Researcher: The target is a bacterial PEGA domain-containing protein, possibly just one domain of it: MEFFTVSCLRRGRVSVDGLYQGENKTGGTLKVFQCRAGLHDVSLECKIGQKCREMTQRVLISGTNAIVPLVIGFVCEVQDGSDLERH

The starting binder is an antibody Fv: VH: QVQLVQSGAEVKKPGASVKVSCKASGYTFTDATINWVRQATGQGLEWMGGMQPGLGLTGYAQKFQGRVTMTTNTAISTAYMELSSLRSEDTAVYYCVRLVWQYEGGKILLRFDPWGQGTLVTVSS VL: QSVLTQPPSASGTPGQRVTISCSGSSSLGGYNLVSWYQQLPGTAPKLLIYSNNIRASGVPDRFSGSKSGTSASLAIGGLQSEDEADYYCAAAVPGPHGGIVFGGGTRLTVL

Co-folded model of the target and the binder:
Amino acid sequence: MEFFTVSCLRRGRVSVDGLYQGENKTGGTLKVFQCRAGLHDVSLECKIGQKCREMTQRVLISGTNAIVPLVIGFVCEVQDGSDLERH
Amino acid sequence: QVQLVQSGAEVKKPGASVKVSCKASGYTFTDATINWVRQATGQGLEWMGGMQPGLGLTGYAQKFQGRVTMTTNTAISTAYMELSSLRSEDTAVYYCVRLVWQYEGGKILLRFDPWGQGTLVTVSS
Amino acid sequence: QSVLTQPPSASGTPGQRVTISCSGSSSLGGYNLVSWYQQLPGTAPKLLIYSNNIRASGVPDRFSGSKSGTSASLAIGGLQSEDEADYYCAAAVPGPHGGIVFGGGTRLTVL
């Protein structure tokens, strides 16, 4: 089993190979996800109500550890000022 | 307020095992890992490993593989570290510490706090 | 396991600025986040700096951290007698043999 987190300024829905796994973070705290070793499509879709692309990275996930998991970072581009909703 | 409270000091003979407890309060126990760090008298800090309580996952430092077992009882928010086949060089203060991974303000935040008060384990014949 | 190297001791007089280095044997680059801990005699370590340069709550601004390439530094400005303690750096190291690595510690003496 391999271990990773998904980082982004936005909270969003994480999928692995098209299968929903949960939200990337809660209150700033990153969720640790699991998968089999190998090449995976890791996707992040921004939370409902904002126009945000589903972003996908094809990542070789192997040789990870549960205490210091692999960090898969996404840059969520914001369309039309939705960053202001964070206040 | 987040607190980690550890079990009391122990005296053991070589070849025995010791199990130290760490009771957590003030946060959601399954949201962070509990890690164990030891310090021999007059020496530095040494990471032994950690435990993710929600998933029951462990990661041990290679030096302690095969001798250390880390477990939790989530119903009482308590972590345990058991070290077997004790030697005199295992004499140390054993700390539990919370490790939190966060992402805020575009930065990955790694915090090792709070620390438990420490548990002295003395191994002598 | 990766090694973080610190000088075993440092010293200064009240009001001086001192720095304590932390060097990685293989790498402190990428996502290897550095943190700094103060340990007063007979007490558990206390978080000073996390994520390379962020002060923990309640830590005076005379404490600062930085990281460049394979090395990190803790700086203590306006040195005070209560700063006499042991100081440890730590880094998170990813990978199958990764985990948390501590430096050997630096004993700071305030003369």

Where does it sit?

Modeller: All structures and binding effects here are computed, not measured. Numbering runs sequentially along each chain; binder residues are marked heavy or light, and unmarked ones are the target's. Heavy CDR-H3 lies across Ser7 to Leu9 and Gly28 to Leu30, CDR-H2 reaches Phe3 and Gln34, and light CDR-L3 meets the loop from Gly63 to Val68. Each variant is compared with the template, the best design so far.

Researcher: What about heavy p.Asn35Tyr + heavy p.Gln102Tyr + light p.Val93Phe?

Modeller: Heavy Asn35 grazes Ile67, heavy Gln102 rests on Gly28 and Thr29, and light Val93 skims Asn65 and Val68. The variant comes out far behind in the prediction. No reliable placement emerges; three added rings may be too bulky.

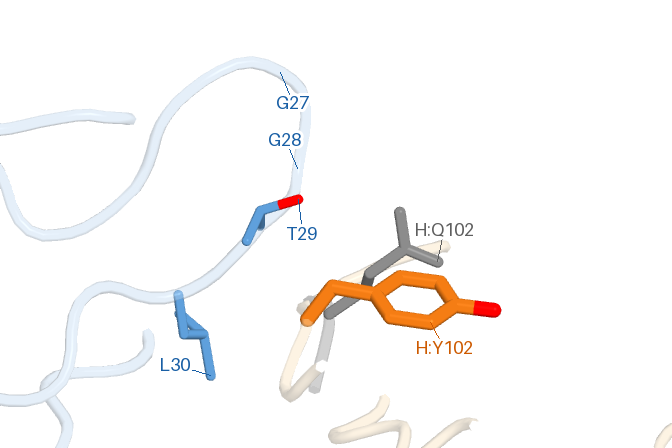
Heavy p.Gln102Tyr near Gly27 to Leu30, with old side chains gray, new ones orange and target residues blue. Only one of the repeated predictions is pictured each time, with dashes for its possible hydrogen bonds; the text goes by what most predictions agree on, which may be fewer bonds.

Researcher: And heavy p.Gly59Glu + heavy p.Glu104Asp + light p.Gly99Arg?

Modeller: Heavy Gly59 brushes Ile67, heavy Glu104 meets Gly28, and light Gly99 skims Asn65 and Val68. This comes out behind. Heavy Glu59 reaches Asn65 and Ile67, but heavy Trp47 loses Ile67 and heavy Asp104 disengages. Charge beside hydrophobic Ile67 may be costly.

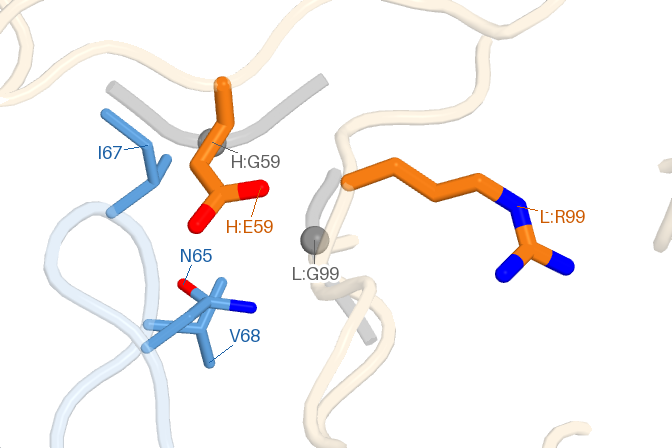
Heavy p.Gly59Glu and light p.Gly99Arg with Asn65, Ile67 and Val68.

Researcher: How does heavy p.Leu99Arg + heavy p.Glu104Ser fare?

Modeller: Heavy Leu99 grazes Ile67, and heavy Glu104 meets Gly28. The prediction is about level. The binder repositions: heavy Arg99 hydrogen-bonds to Ile67's backbone and CDR-L3 gains bonds, while heavy Ser104 disengages and heavy Trp101 loses its Leu30 backbone bond. Gains and losses seem to cancel.

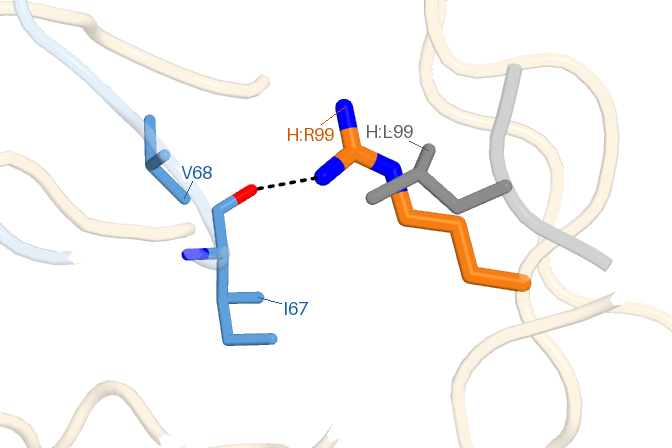
Heavy p.Leu99Arg with Ile67 and Val68.

Researcher: What of heavy p.Gln52Leu + heavy p.Ile108Leu?

Modeller: Heavy Gln52 has no lasting contact, and heavy Ile108 lies against Val71. The pair comes out ahead in the prediction and becomes the template. Heavy Leu52 reaches Val32, and heavy Leu108 keeps Val71. Covering another hydrophobic side chain plausibly helps, though neither substitution appears alone.

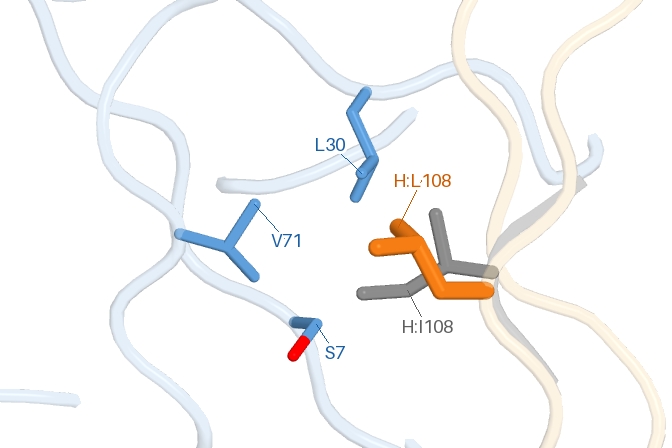
Heavy p.Ile108Leu with Ser7, Leu30 and Val71.

Researcher: And light p.Val93Leu + light p.Gly98Gln?

Modeller: Both old residues skim Asn65, and light Val93 also Val68. The variant falls behind. Those contacts stay faint, and light Tyr31 gains a bond to Pro69's backbone, so the contacts don't explain the decline.

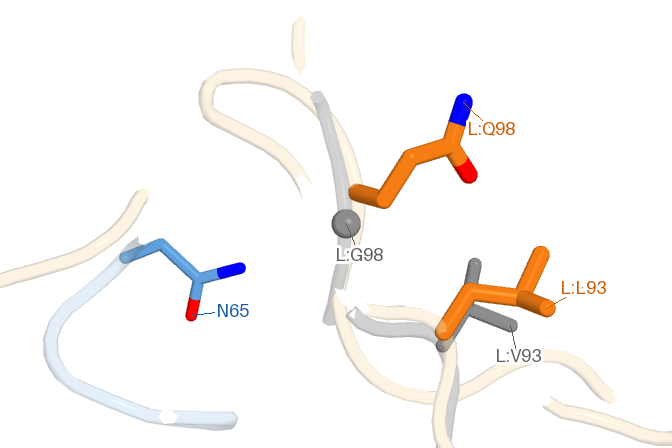
Light p.Val93Leu and light p.Gly98Gln with Asn65.

Researcher: What happens with heavy p.Leu57Met + heavy p.Gly105Leu?

Modeller: Heavy Leu57 touches Phe3, Gln34 and Ala66; heavy Gly105 brushes Leu9. The prediction calls it roughly even. Heavy Met57 retains only Phe3, and heavy Leu105 still just brushes Leu9. Both positions apparently tolerate these nonpolar replacements.

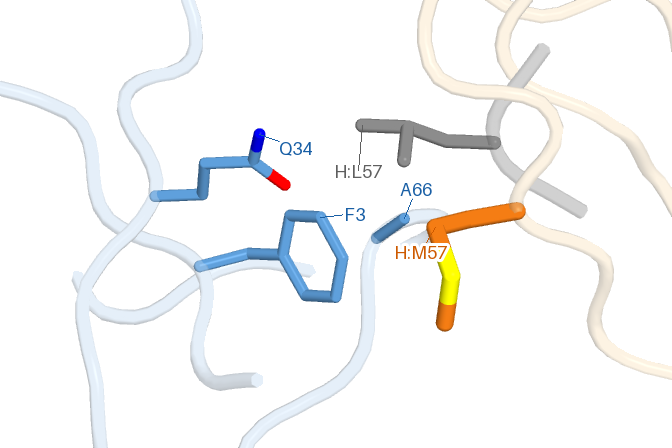
Heavy p.Leu57Met with Phe3, Gln34 and Ala66.

Researcher: How about heavy p.Tyr103Trp + light p.Val93Gln?

Modeller: Heavy Tyr103 nestles among Ser7, Cys8, Leu9 and Leu30, its backbone bonded to Lys25 and Gly28; light Val93 skims Asn65 and Val68. This lands far behind. The binder moves, and heavy Trp103 meets Thr5, Leu30, Pro69 and Val71 without either bond. Heavy Trp101 loses its Leu30 bond too. The double ring is probably too large for the original niche.

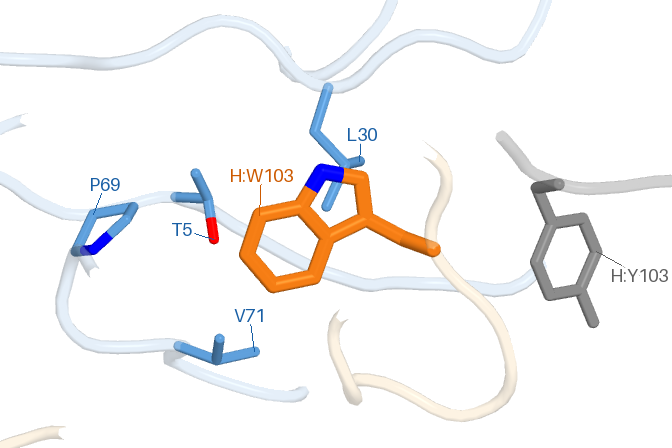
Heavy p.Tyr103Trp with Thr5, Leu30, Pro69 and Val71, the old binder overlaid on the new pose.

Researcher: And heavy p.Thr33Ser + heavy p.Tyr103Met?

Modeller: Heavy Thr33 leans on Ile67, and heavy Tyr103 fills that niche. The prediction puts this behind. Heavy Ser33, a methyl shorter, only grazes Ile67. Heavy Met103 stays in the niche but loses Leu9 and the Lys25 bond. Looser packing at either position could be responsible.

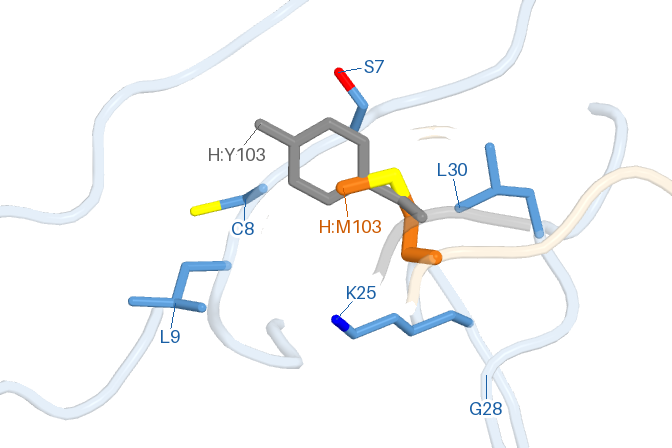
Heavy p.Tyr103Met with Ser7 to Leu9, Lys25, Gly28 and Leu30.

Researcher: What about light p.Ala92Gly + light p.Gly95Ile?

Modeller: Light Ala92 touches Val68, and light Gly95's backbone bonds to Asn65. The variant comes out far behind, with no trustworthy pose. Removing a methyl and replacing a flexible glycine with a branched residue may disrupt CDR-L3.

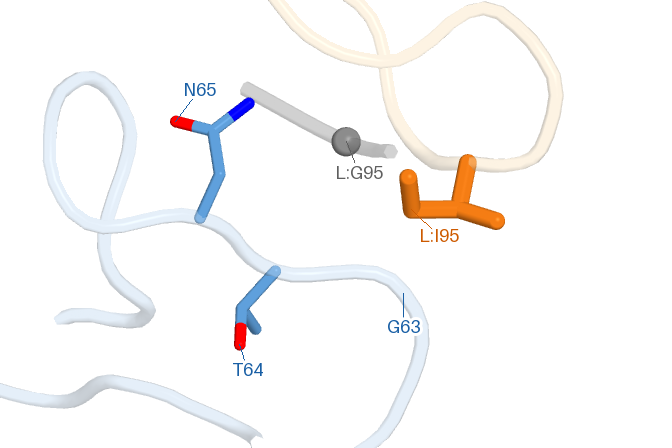
Light p.Gly95Ile with Gly63, Thr64 and Asn65.

Researcher: And heavy p.Gly106Lys + light p.Ala92Ile + light p.Val93Leu?

Modeller: Heavy Gly106 brushes Leu9, light Ala92 touches Val68, and light Val93 skims Asn65 and Val68. These trail far behind in the prediction. Heavy Lys106 reaches Leu9, light Ile92 keeps Val68, and light Leu93 disengages. Heavy Trp101 loses its bond to Ile67's backbone and heavy Tyr103 its bond to Lys25, suggesting that added bulk unsettles CDR-H3.

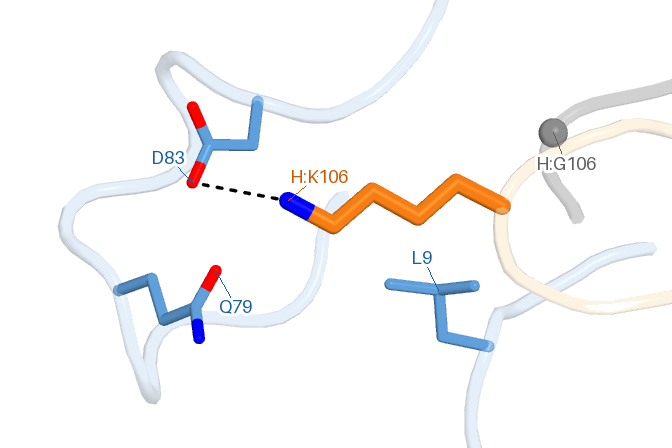
Heavy p.Gly106Lys with Leu9, Gln79 and Asp83.

Researcher: How does heavy p.Leu57Phe + heavy p.Trp101Met + heavy p.Tyr103Phe do?

Modeller: Heavy Leu57 touches Phe3, Gln34 and Ala66. Heavy Trp101 covers Leu30, Val68 and Pro69, bonding to the backbones of Leu30 and Ile67, and heavy Tyr103 occupies its niche. The trio comes out ahead and is the new template. Heavy Phe57 exchanges Ala66 for Val32. Heavy Met101 keeps Pro69 and the Leu30 bond but gives up Ile67 and Val68, while heavy Leu108 loses Val71. Heavy Phe103 retains both backbone bonds, so the hydroxyl looks dispensable. Better hydrophobic fit may explain the gain, but credit is unassignable.

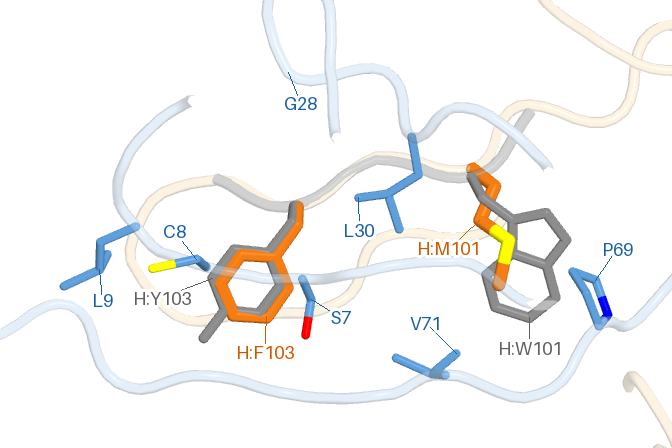
Heavy p.Tyr103Phe and heavy p.Trp101Met with Ser7 to Leu9, Gly28, Leu30, Pro69 and Val71.

Researcher: And heavy p.Leu99Phe + heavy p.Leu110Tyr?

Modeller: Heavy Leu99 grazes Ile67; heavy Leu110 has no lasting contact. The prediction puts the pair ahead, making it the template. Heavy Phe99 and light Ile100 now press against Ile67, heavy Tyr110 brushes Val68 and Val71, and heavy Leu108 regains Val71. The rings probably fill space around this hydrophobic stretch.

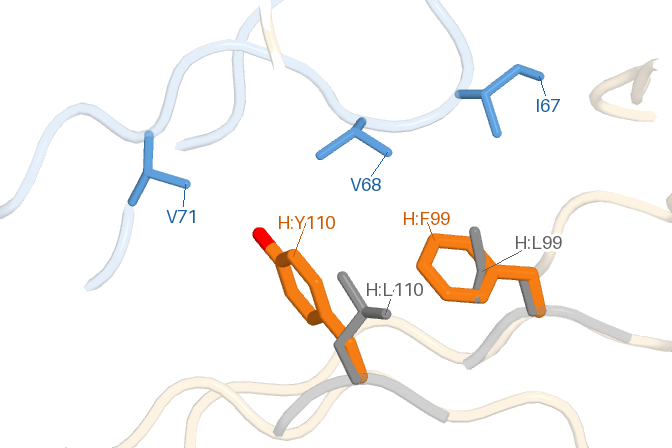
Heavy p.Leu99Phe and heavy p.Leu110Tyr with Ile67, Val68 and Val71.

Researcher: What of heavy p.Gly50Asn + heavy p.Thr58Ala?

Modeller: Both old residues graze Ile67, and heavy Thr58 also Ala66. This comes out far behind. Heavy Asn50 meets Ile67, heavy Ala58 disengages, and heavy Phe57 loses Val32 and Gln34. A polar amide wedged against Ile67 may displace CDR-H2.

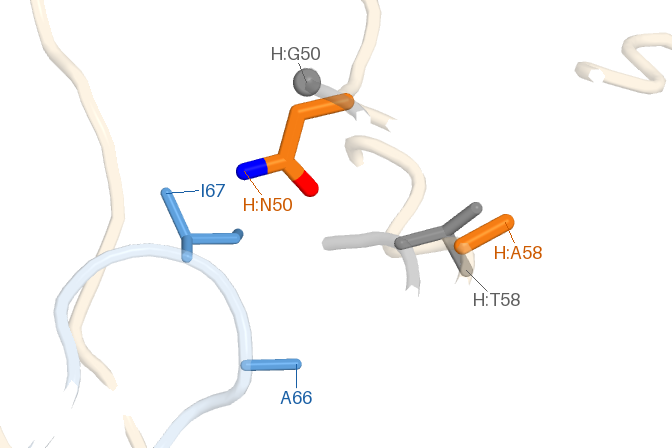
Heavy p.Gly50Asn and heavy p.Thr58Ala with Ala66 and Ile67.

Researcher: And heavy p.Tyr110Arg + light p.Pro94Lys + light p.Gly98Ala?

Modeller: Heavy Tyr110 brushes Val68 and Val71, light Pro94 rests on Val68, and light Gly98 skims Asn65. The variant drops far behind in the prediction. Both new charged residues disengage, presumably ill suited to valines. Light Ala98's backbone bonds to Asn65, but light Val93 and light Gly95 lose their bonds there.

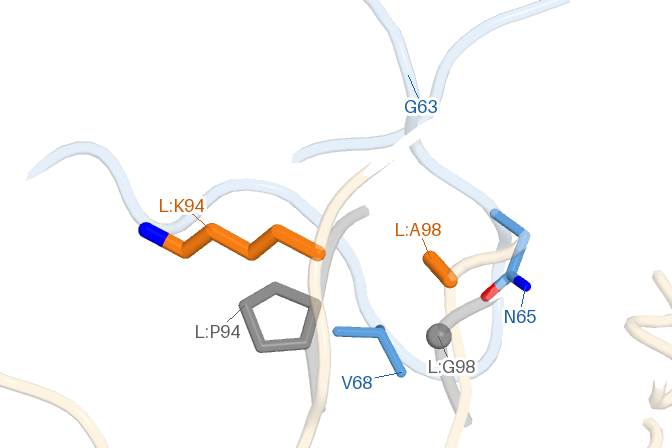
Light p.Gly98Ala and light p.Pro94Lys with Gly63, Asn65 and Val68.

Researcher: How about heavy p.Gly105Arg + light p.Gly99Ala?

Modeller: Heavy Gly105 brushes Leu9, and light Gly99 skims Asn65 and Val68. The prediction leaves this far behind. Heavy Arg105 finds no steady partner, and light Ala99 only grazes Val68. Heavy Leu52 and heavy Phe57 lose Val32, and heavy Met101 its Leu30 bond. Since leucine was tolerated at heavy 105, the charge or the lost light-chain glycine is a likelier cause than size alone.

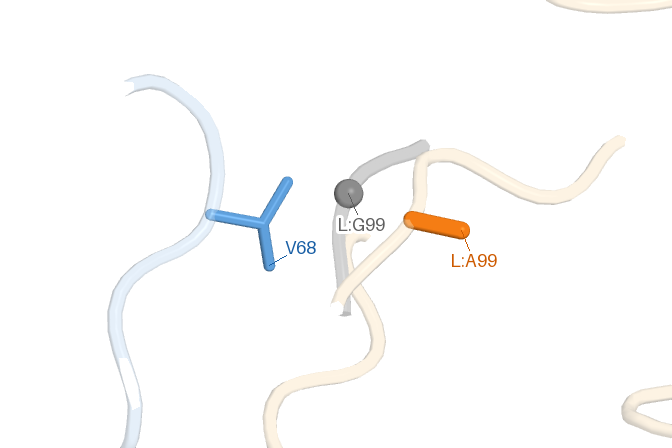
Light p.Gly99Ala with Val68, the old binder overlaid on the new pose.

Researcher: And heavy p.Leu55Asp + light p.Gly98Pro?

Modeller: Heavy Leu55 grazes Val32, and light Gly98 skims Asn65. The pair comes out behind. Light Pro98 touches Gly63 to Asn65 and Val68 and bonds to Asn65, but light Val93 loses its Asn65 bond and light Pro94 loses Val68. Heavy Asp55 disengages and heavy Phe57 leaves Val32. The new contacts seem merely to displace existing ones.

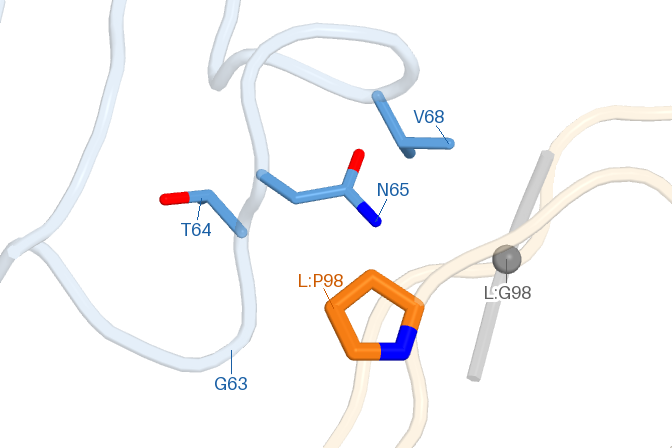
Light p.Gly98Pro with Gly63, Thr64, Asn65 and Val68.

Researcher: Which design is best overall?

Modeller: The one carrying heavy p.Gln52Leu + p.Leu57Phe + p.Leu99Phe + p.Trp101Met + p.Tyr103Phe + p.Ile108Leu + p.Leu110Tyr, with the light chain unchanged. It comes out far ahead of the start in the prediction, with a confidently modelled interface: VH: QVQLVQSGAEVKKPGASVKVSCKASGYTFTDATINWVRQATGQGLEWMGGMLPGLGFTGYAQKFQGRVTMTTNTAISTAYMELSSLRSEDTAVYYCVRFVMQFEGGKLLYRFDPWGQGTLVTVSS VL: QSVLTQPPSASGTPGQRVTISCSGSSSLGGYNLVSWYQQLPGTAPKLLIYSNNIRASGVPDRFSGSKSGTSASLAIGGLQSEDEADYYCAAAVPGPHGGIVFGGGTRLTVL

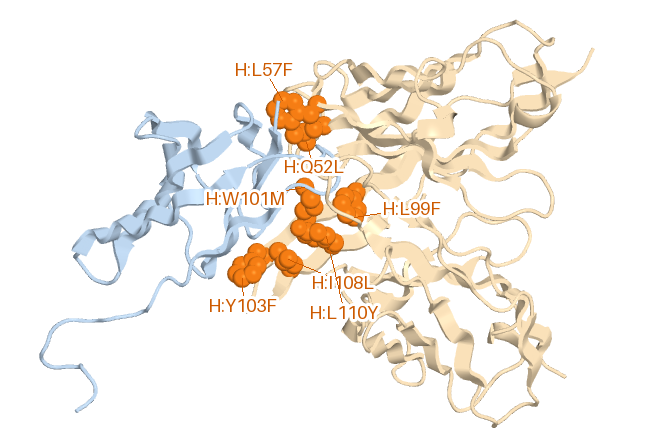
The final complex, target pale blue and binder pale orange, with side chains differing from the start as orange spheres.

Researcher: What does this target want from a binder?

Modeller: The predictions favor fitted hydrophobic side chains around preserved backbone bonds. Heavy 103 suits a single aromatic ring between Ser7 to Leu9 and Leu30, bonded through its backbone to Lys25 and Gly28, while methionine at heavy 101 holds Leu30's backbone and touches Pro69. Ile67 is enclosed by heavy Trp47, heavy Phe99 and light Ile100. Heavy Leu52 and heavy Phe57 cover Val32, and heavy Leu108 covers Val71. CDR-L3 does best as it started, with light Ala92 and light Pro94 on Val68 and backbone bonds from light Val93 and light Gly95 to Asn65.

The predictions disfavor tryptophan at heavy 103, replacing light Val93 or the CDR-L3 glycines, and most new charges beside hydrophobic residues. Because substitutions always come in groups, each single-position preference remains an inference.